# A nanobody against a sulfotransferase family protein

The starting design was a nanobody (VHH) modelled against a largely helical patch of a sulfotransferase family protein. All structures and outcomes here were computed, with each effect judged by comparing predicted interfaces, and none was measured.

Target sequence: MKYIFVAGAPGSKWSSVCKNIYYSDSIDQTDASEDREYWHDASGQLDLMHIGAYFDPGMEFGDFFDNINKYTKEECEVEFDRPFSGEGVRIIKSHVFAHHIDFLKDNWPDCPIVLVHRDNDACIGWWVRCGHFDITYPLYHKYYVNLKEMSKIIDDQNRDIVNAWKRYGGISPRDNRDLADILKINQPSEEYEQDYNLKDIGVKVI

Starting nanobody: EVQLVESGGGVVQPGGSLRLSCVASRIISRLENVAWYRQTPGNQRDWLATIGRNDFIIYADSVKGRFTVSRDNAKNTVYLQMNSLRPEDTALYYCRDYTTDYWGQGTLVTVSS

The predicted pose of the binder on its target:
């Protein structure tokens, strides 16, 4: 197992799921840097969104991921590996993976995919509450256009995640400890443990 | 339908250099994500290098350090600079535009003494 793929719609709290596994000793953390800590300040309280490399069109990595299914396995692996220099399992997180689950399964059948789902309205509400329309991520413009287009992106990604669950099945972790066991990684640091028993959040590993 | 035209192929001695060009027709307004491939008879096309949006550039291990890809947006052209050529680099070379999924017809490179 070289990679753990993570997908979730904007506002799904998929970033919290990523953080919960990131601090495992099994994970290559060499992609971390101050330049790759993405913060937002919703309601005057600074909150860390992402740690390490974040792969999507317009980000530092993953510029072709909206069309990843047209690329060879070798092209993808060069990009996946680019921010890393250490040992361990590499977390590759991208929103657009929601649309390319079959491609990932076909090319990396031995690598788990962590799929995060959250009710569409909850995703939109969280996105707005975090102030994401009022802050600047690195330049990917599509997700910040307006509420209507963001809602469609969330709907489409959540639909494809649910369809992937139906097609591949998968395992729902009971908690963060169970998630690490399912992924076959060492337990992460206790200080990043989060309760997945929120009513609106679903996680499956396929 | 031919939407991409490769050029710059030819015969060169081992250790030599060639520069290939991939020019988009007027129908393709902008080359954003372009790869170079090569093919020998009876074999699948082998990926060599990709140049994409922004500063995205990657190479296959077999050509890294010898081949360089670049783009001239004003000419709507992508280049492949091939240095330190070897007999095993003899092939038909193609460019592919990932946005339109068009392929060129290829340009032949022959490396022989």
């Amino acid at each position: 197992m070289k990679y753990i793929f993570v997908a979730g719609a904007p506002g799904s709290k998929w970033s919290s799921v990523c953080k919960n596994i990131y601090y495992s000793d099994s994970i290559d953390q060499t992609d971390a840097s101050e330049d790759r800590e993405y913060w937002h300040d919703a309601s005057g309280q600074l909150d860390l969104m992402h740690i390490g490399a974040y792969f999507d069109p317009g980000m530092e990595f993953g510029d072709f991921f909206d069309n990843i299914n047209k690329y060879t396995k070798e092209e993808c692996e060069v990009e996946f590996d680019r921010p890393f220099s250490g040992e361990g399992v590499r977390i590759i997180k991208s929103h657009v993976f929601a649309h390319h689950i079959d491609f990932l399964k076909d090319n990396w059948p031995d690598c788990p995919i962590v799929l995060v789902h959250r009710d569409n309205d909850a995703c939109i509400g969280w996105w707005v509450r975090c102030g994401h329309f009022d802050i600047t991520y690195p330049l990917y413009h599509k997700y910040y256009v307006n509420l209507k287009e963001m809602s469609k992106i969330i709907d489409d990604q959540n639909r494809d995640i649910v369809n992937a669950w139906k097609r591949y099945g998968g395992i729902s972790p009971r908690d963060n400890r169970d998630l690490a066991d399912i992924l076959k990684i060492n337990q992460p640091s206790e200080e990043y443990e989060q309760d997945y028993n929120l009513k609106d959040i679903g996680v499956k590993v396929i | 339908e031919v939407q991409l035209v490769e050029s710059g192929g030819g015969v060169v001695q081992p250790g030599g250099s060639l520069r290939l060009s991939c020019v988009a027709s007027r129908i393709i307004s902008r080359l954003e994500n372009v790869a170079w491939y090569r093919q020998t008879p009876g074999n699948q096309r082998d990926w060599l290098a990709t140049i994409g949006r922004n500063d995205f550039i990657i190479y296959a291990d077999s050509v890294k350090g010898r081949f360089t890809v670049s783009r001239d947006n004003a000419k709507n052209t992508v280049y492949l600079q091939m240095n330190s050529l070897r007999p095993e680099d003899t092939a038909l070379y193609y460019c592919r535009d990932y946005t339109t999924d068009y392929w060129g017809q290829g340009t032949l490179v022959t490396v022989s003494s």

Residues are numbered sequentially along each chain, without an antibody numbering scheme. The target's site comprised the helical residues Asp63, Phe64, Asn67, Lys70, Glu74, Glu75, Val78 and Glu79, with Tyr71 and Thr72 in a loop.

The nanobody's framework Trp47 lay against Glu74 and Glu75, hydrogen bonding to the latter. In CDR2, Thr50 hydrogen bonded to Glu75, Arg53 formed salt bridges with Asp63 and Asp66, and Asn54 hydrogen bonded to Asp63. Phe56 rested on Phe64, and Ile58 on Glu75 and Val78. In CDR3, Arg96 bonded to the backbone of Lys70, while Tyr98 met Lys70, Tyr71 and Glu75.

Each mutant carried one replacement in the nanobody and was compared with the working design, the best obtained up to that point.

1. Tyr98Lys, in CDR3, strengthened the modelled interaction. The tyrosine had lain against the target's Lys70, Tyr71 and Glu75, hydrogen bonding to Glu75 and, through its own backbone, to Lys70. Lysine gave up that packing but bonded to the Lys70 backbone and formed a salt bridge with Glu75. Pairing opposite charges probably outweighed the loss of both the ring and, elsewhere, the bond from the nanobody's Asn54 to the target's Asp63. This mutant became the working design.

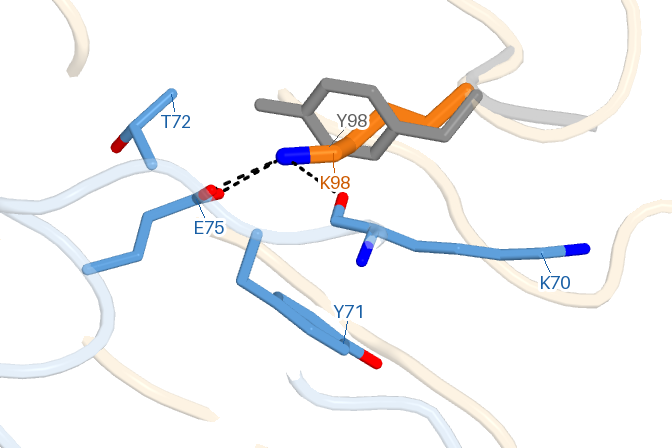
Tyr98Lys near the target's Lys70, Tyr71, Thr72 and Glu75, with the old binder laid onto the new pose; the old side chain is gray, the new one orange and target residues blue. Each close-up shows one of several predicted models, with close polar atoms joined by dashes; the text follows the consensus of the predictions, so the two can differ.

2. Thr50Asn, in CDR2, was predicted to destabilize the complex greatly. Threonine had fitted against the target's Tyr71 and Glu75 and hydrogen bonded to Glu75. The mutant could not be placed with confidence, so its contacts are unknown. Asparagine can also donate hydrogen bonds, but its longer, planar amide may have had the wrong geometry.

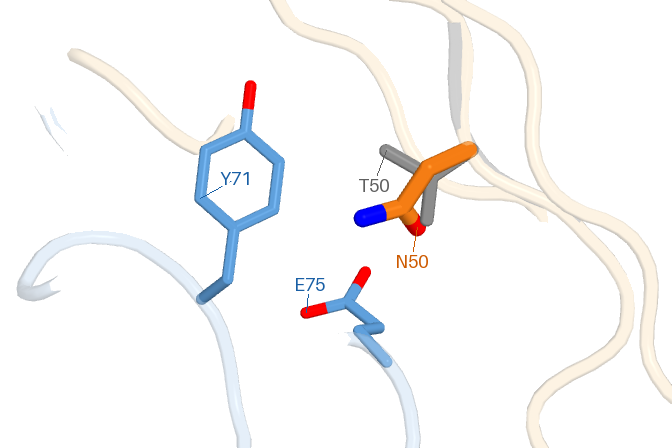
Thr50Asn laid onto the earlier design's pose, with the target's Tyr71 and Glu75.

3. Ala35Trp, in CDR1, was strongly disfavored by the calculation. Alanine had only grazed the target's Glu75, and tryptophan gave no reliable arrangement of the two proteins. A light contact need not mean spare room, and the bulky indole may have crowded the groups around the glutamate.

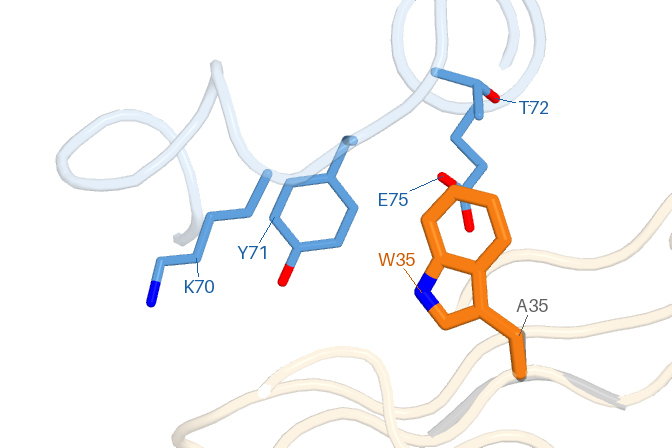
Ala35Trp laid onto the earlier design's pose, with the target's Lys70, Tyr71, Thr72 and Glu75.

4. With Thr50Met, the modelled interaction became much weaker. The mutant's position on the target was uncertain. Methionine has no hydroxyl to offer the target's Glu75, and its long chain may have been hard to accommodate where threonine had nestled beside Tyr71.

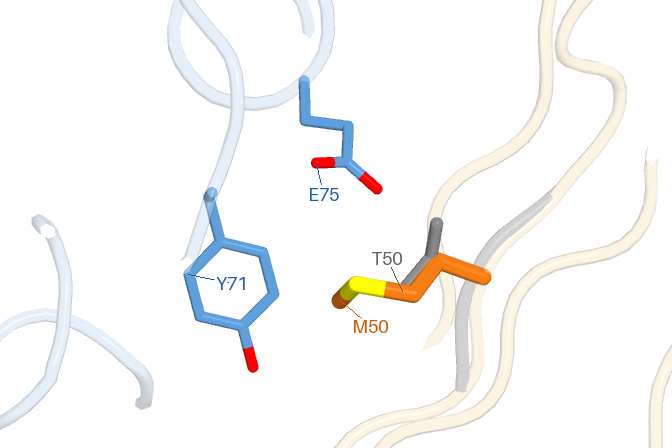
Thr50Met laid onto the earlier design's pose, with the target's Tyr71 and Glu75.

5. Arg53Trp, in CDR2, gave a mutant expected to be a weaker binder. In the working design, arginine had formed a salt bridge with the target's Asp66. Tryptophan cannot supply that charge, which plausibly accounted for the decline, although the mutant's orientation was too doubtful to establish new contacts.

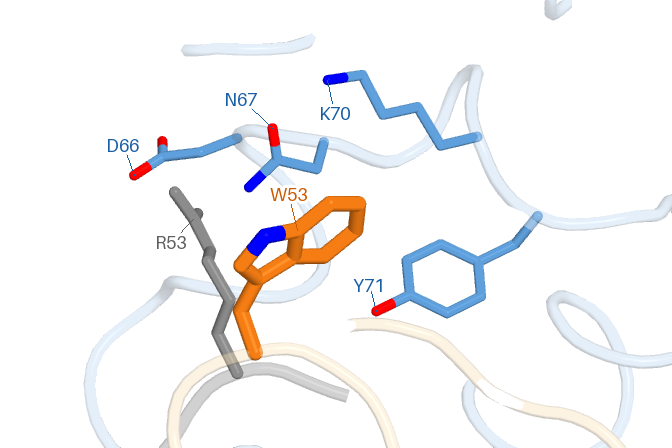
Arg53Trp with the target's Asp66, Asn67, Lys70 and Tyr71.

6. The calculation heavily disfavored Asn54Lys, in CDR2. Asparagine had by then made only marginal contact with the target's Asp63. Lysine might seem a natural partner for an aspartate, yet no dependable complex emerged. The contacts did not explain so large a loss.

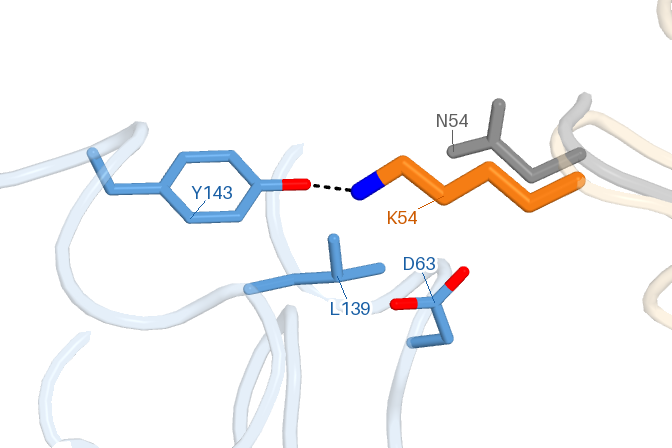
Asn54Lys with the target's Asp63, Leu139 and Tyr143.

7. Gly52Asp, in CDR2, was predicted to make the complex far less stable. Glycine had just brushed the target's Tyr71, and the mutant had no well-defined placement. Aspartate added bulk and negative charge near an acidic surface, and may also have restricted the loop's backbone. These possibilities could not be separated.

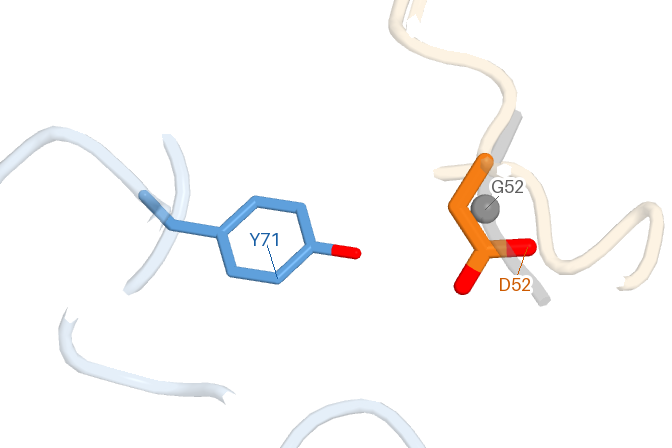
Gly52Asp with the target's Tyr71.

8. Ile58Met, in CDR2, greatly weakened the modelled interaction. Isoleucine had rested against the target's Glu75 and Val78, whereas the mutant's contacts could not be assigned reliably. Since both residues are hydrophobic and similar in volume, the more flexible, unbranched shape of methionine was a possible cause.

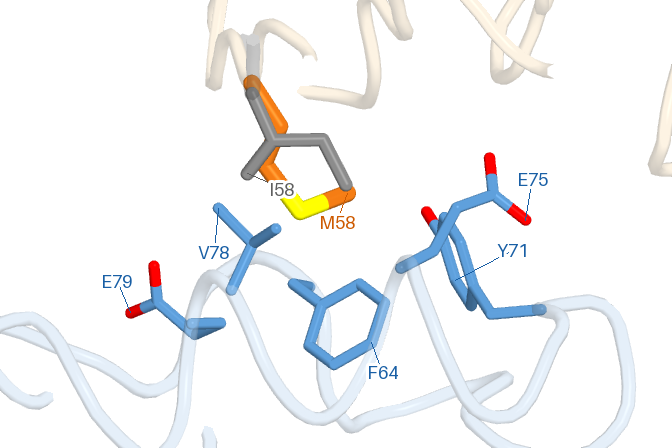
Ile58Met with the target's Phe64, Tyr71, Glu75, Val78 and Glu79.

9. Phe56Met, in CDR2, was expected to yield a much weaker binder. The phenyl ring had lain against the target's Phe64 and Glu79, and with methionine the model settled on no trustworthy orientation. A flexible chain was probably a poor substitute for a broad, rigid ring next to an aromatic partner.

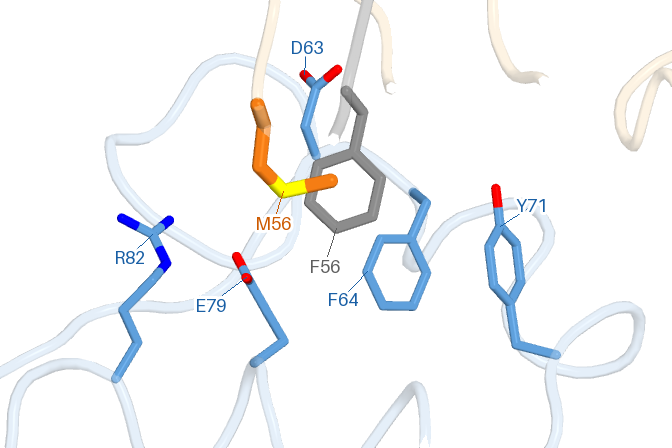
Phe56Met with the target's Asp63, Phe64, Tyr71, Glu79 and Arg82.

10. Thr50Val sharply destabilized the predicted complex. How the mutant sat remained unresolved. Valine nearly matches threonine in shape but has a methyl in place of the hydroxyl, which points to the importance of the hydrogen bond to the target's Glu75. Together with the asparagine and methionine mutants, this suggested a need for both compact shape and a well-placed donor.

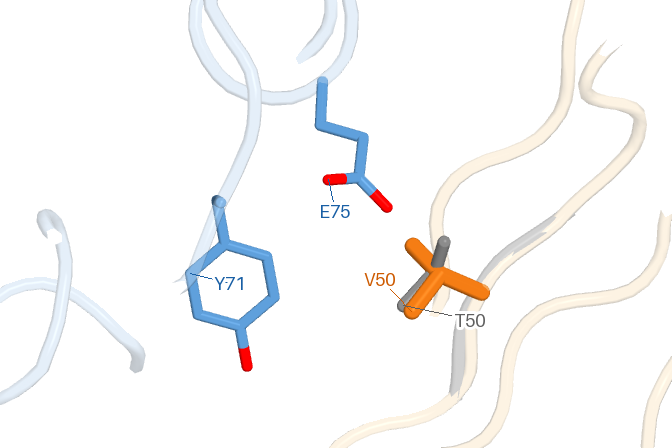
Thr50Val laid onto the earlier design's pose, with the target's Tyr71 and Glu75.

11. Asn33Trp, in CDR1, made the modelled interaction far weaker. Asparagine had sat against the target's Tyr71. Although tryptophan can stack with tyrosine, no credible binding arrangement was found, perhaps because the indole was too large for the space.

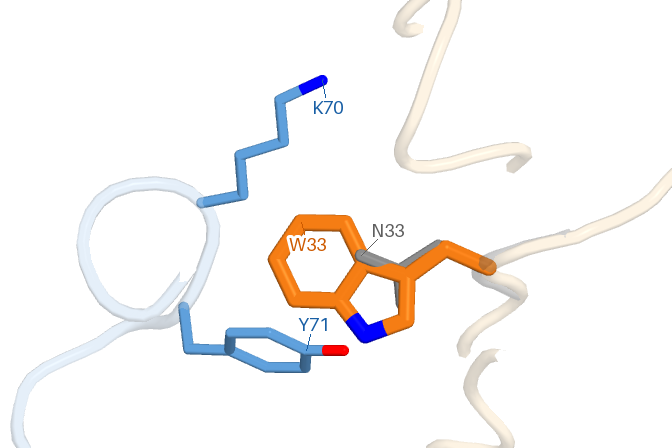
Asn33Trp laid onto the earlier design's pose, with the target's Lys70 and Tyr71.

12. Phe56Leu was disfavored by a wide margin in the calculation. It removed the ring that had met the target's Phe64 and Glu79 and left the docking uncertain. As with methionine, hydrophobicity alone appeared insufficient, suggesting that the size or flat face of phenylalanine mattered.

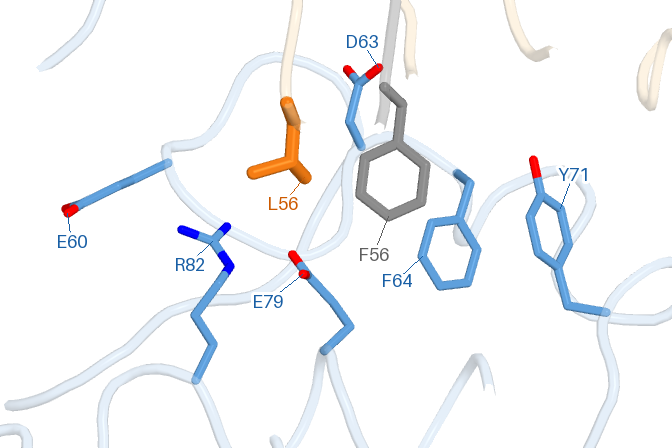
Phe56Leu with the target's Glu60, Asp63, Phe64, Tyr71, Glu79 and Arg82.

13. For Lys98Thr, the prediction was a much less stable complex. Lysine had linked the target's Lys70 backbone and Glu75 carboxylate, while the mutant could not be positioned reliably. Both lysine and the original tyrosine had reached Glu75 with a polar tip, and threonine was probably too short to do so.

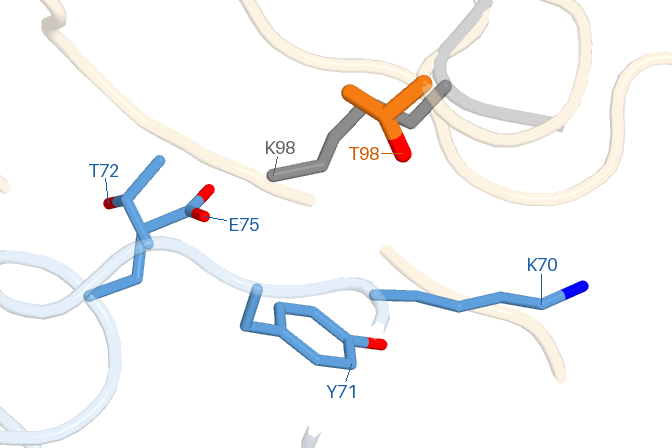
Lys98Thr laid onto the earlier design's pose, with the target's Lys70, Tyr71, Thr72 and Glu75.

14. Ile58Leu was favored by the calculation. Isoleucine had contacted the target's Glu75 and Val78, and leucine retained only Glu75, so the contacts did not account for the gain. Given the methionine result, a branched side chain may suit this position, with leucine's branch point fitting better. The mutant, which kept Lys98, became the working design.

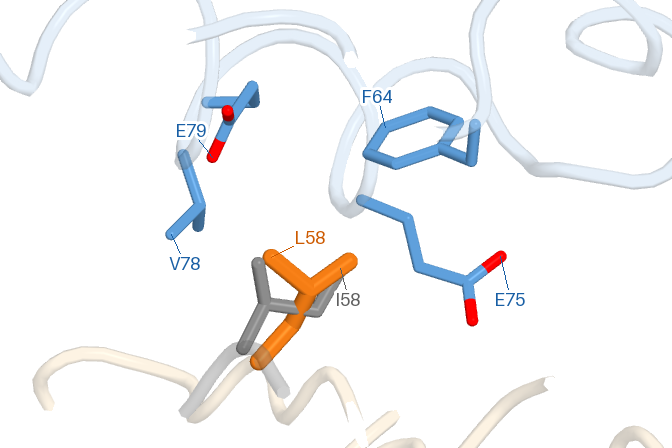
Ile58Leu with the target's Phe64, Glu75, Val78 and Glu79.

15. With Asn33Ile, the nanobody was expected to be a much stronger binder. Asparagine had touched and hydrogen bonded to the target's Tyr71. Isoleucine lost that bond but spread its packing across Asn67, Lys70 and Tyr71. Elsewhere, the nanobody's Thr50 regained contact with Tyr71, Arg53 gained a hydrogen bond to Asn67, and Asn54 recovered its bond to Asp63. A medium-sized hydrophobe apparently filled a space unsuited to tryptophan and may have helped seat CDR2. This replacement was kept.

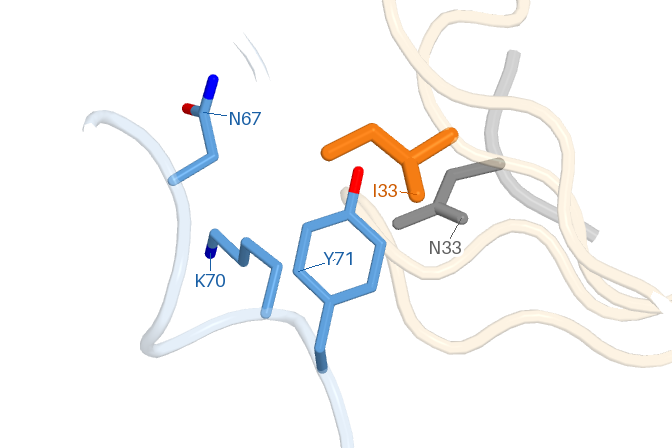
Asn33Ile with the target's Asn67, Lys70 and Tyr71.

The best design overall was Asn33Ile/Ile58Leu/Tyr98Lys. Its interface was modelled with confidence, and it was predicted to form a far more stable complex than the starting nanobody.

Final nanobody: EVQLVESGGGVVQPGGSLRLSCVASRIISRLEIVAWYRQTPGNQRDWLATIGRNDFILYADSVKGRFTVSRDNAKNTVYLQMNSLRPEDTALYYCRDKTTDYWGQGTLVTVSS

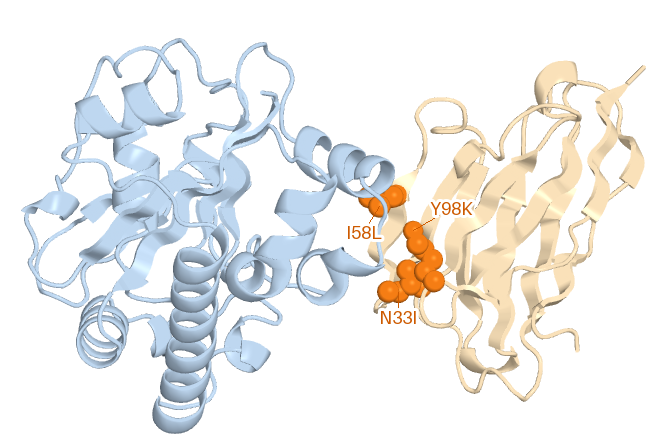
The whole final complex, with the target pale blue, the binder pale orange and side chains that differ from the start shown as orange spheres.

The predictions favor a binder that surrounds the target's Glu75 with polar partners and covers Tyr71 with closely fitting side chains. Around Glu75, the nanobody's Trp47, which was never varied, and Thr50 supplied hydrogen bonds, while Lys98 supplied a salt bridge and also bonded to the Lys70 backbone. Around Tyr71, the preferred residues were the medium-sized hydrophobe Ile33, the aromatic Phe56, which also met Phe64 and Glu79, and the branched Leu58, which in the final model also met Glu75 and Glu79. Toward the target's Asp63 and Asn67, the calculations favor keeping the polar Arg53 and Asn54.

They argue against tryptophan at nanobody positions 33, 35 and 53, and against added charge at 52 or 54, even where it looks complementary. They also disfavor disturbing Thr50, shortening the side chain at 98, exchanging the ring at 56 for an aliphatic chain, or placing methionine at 58.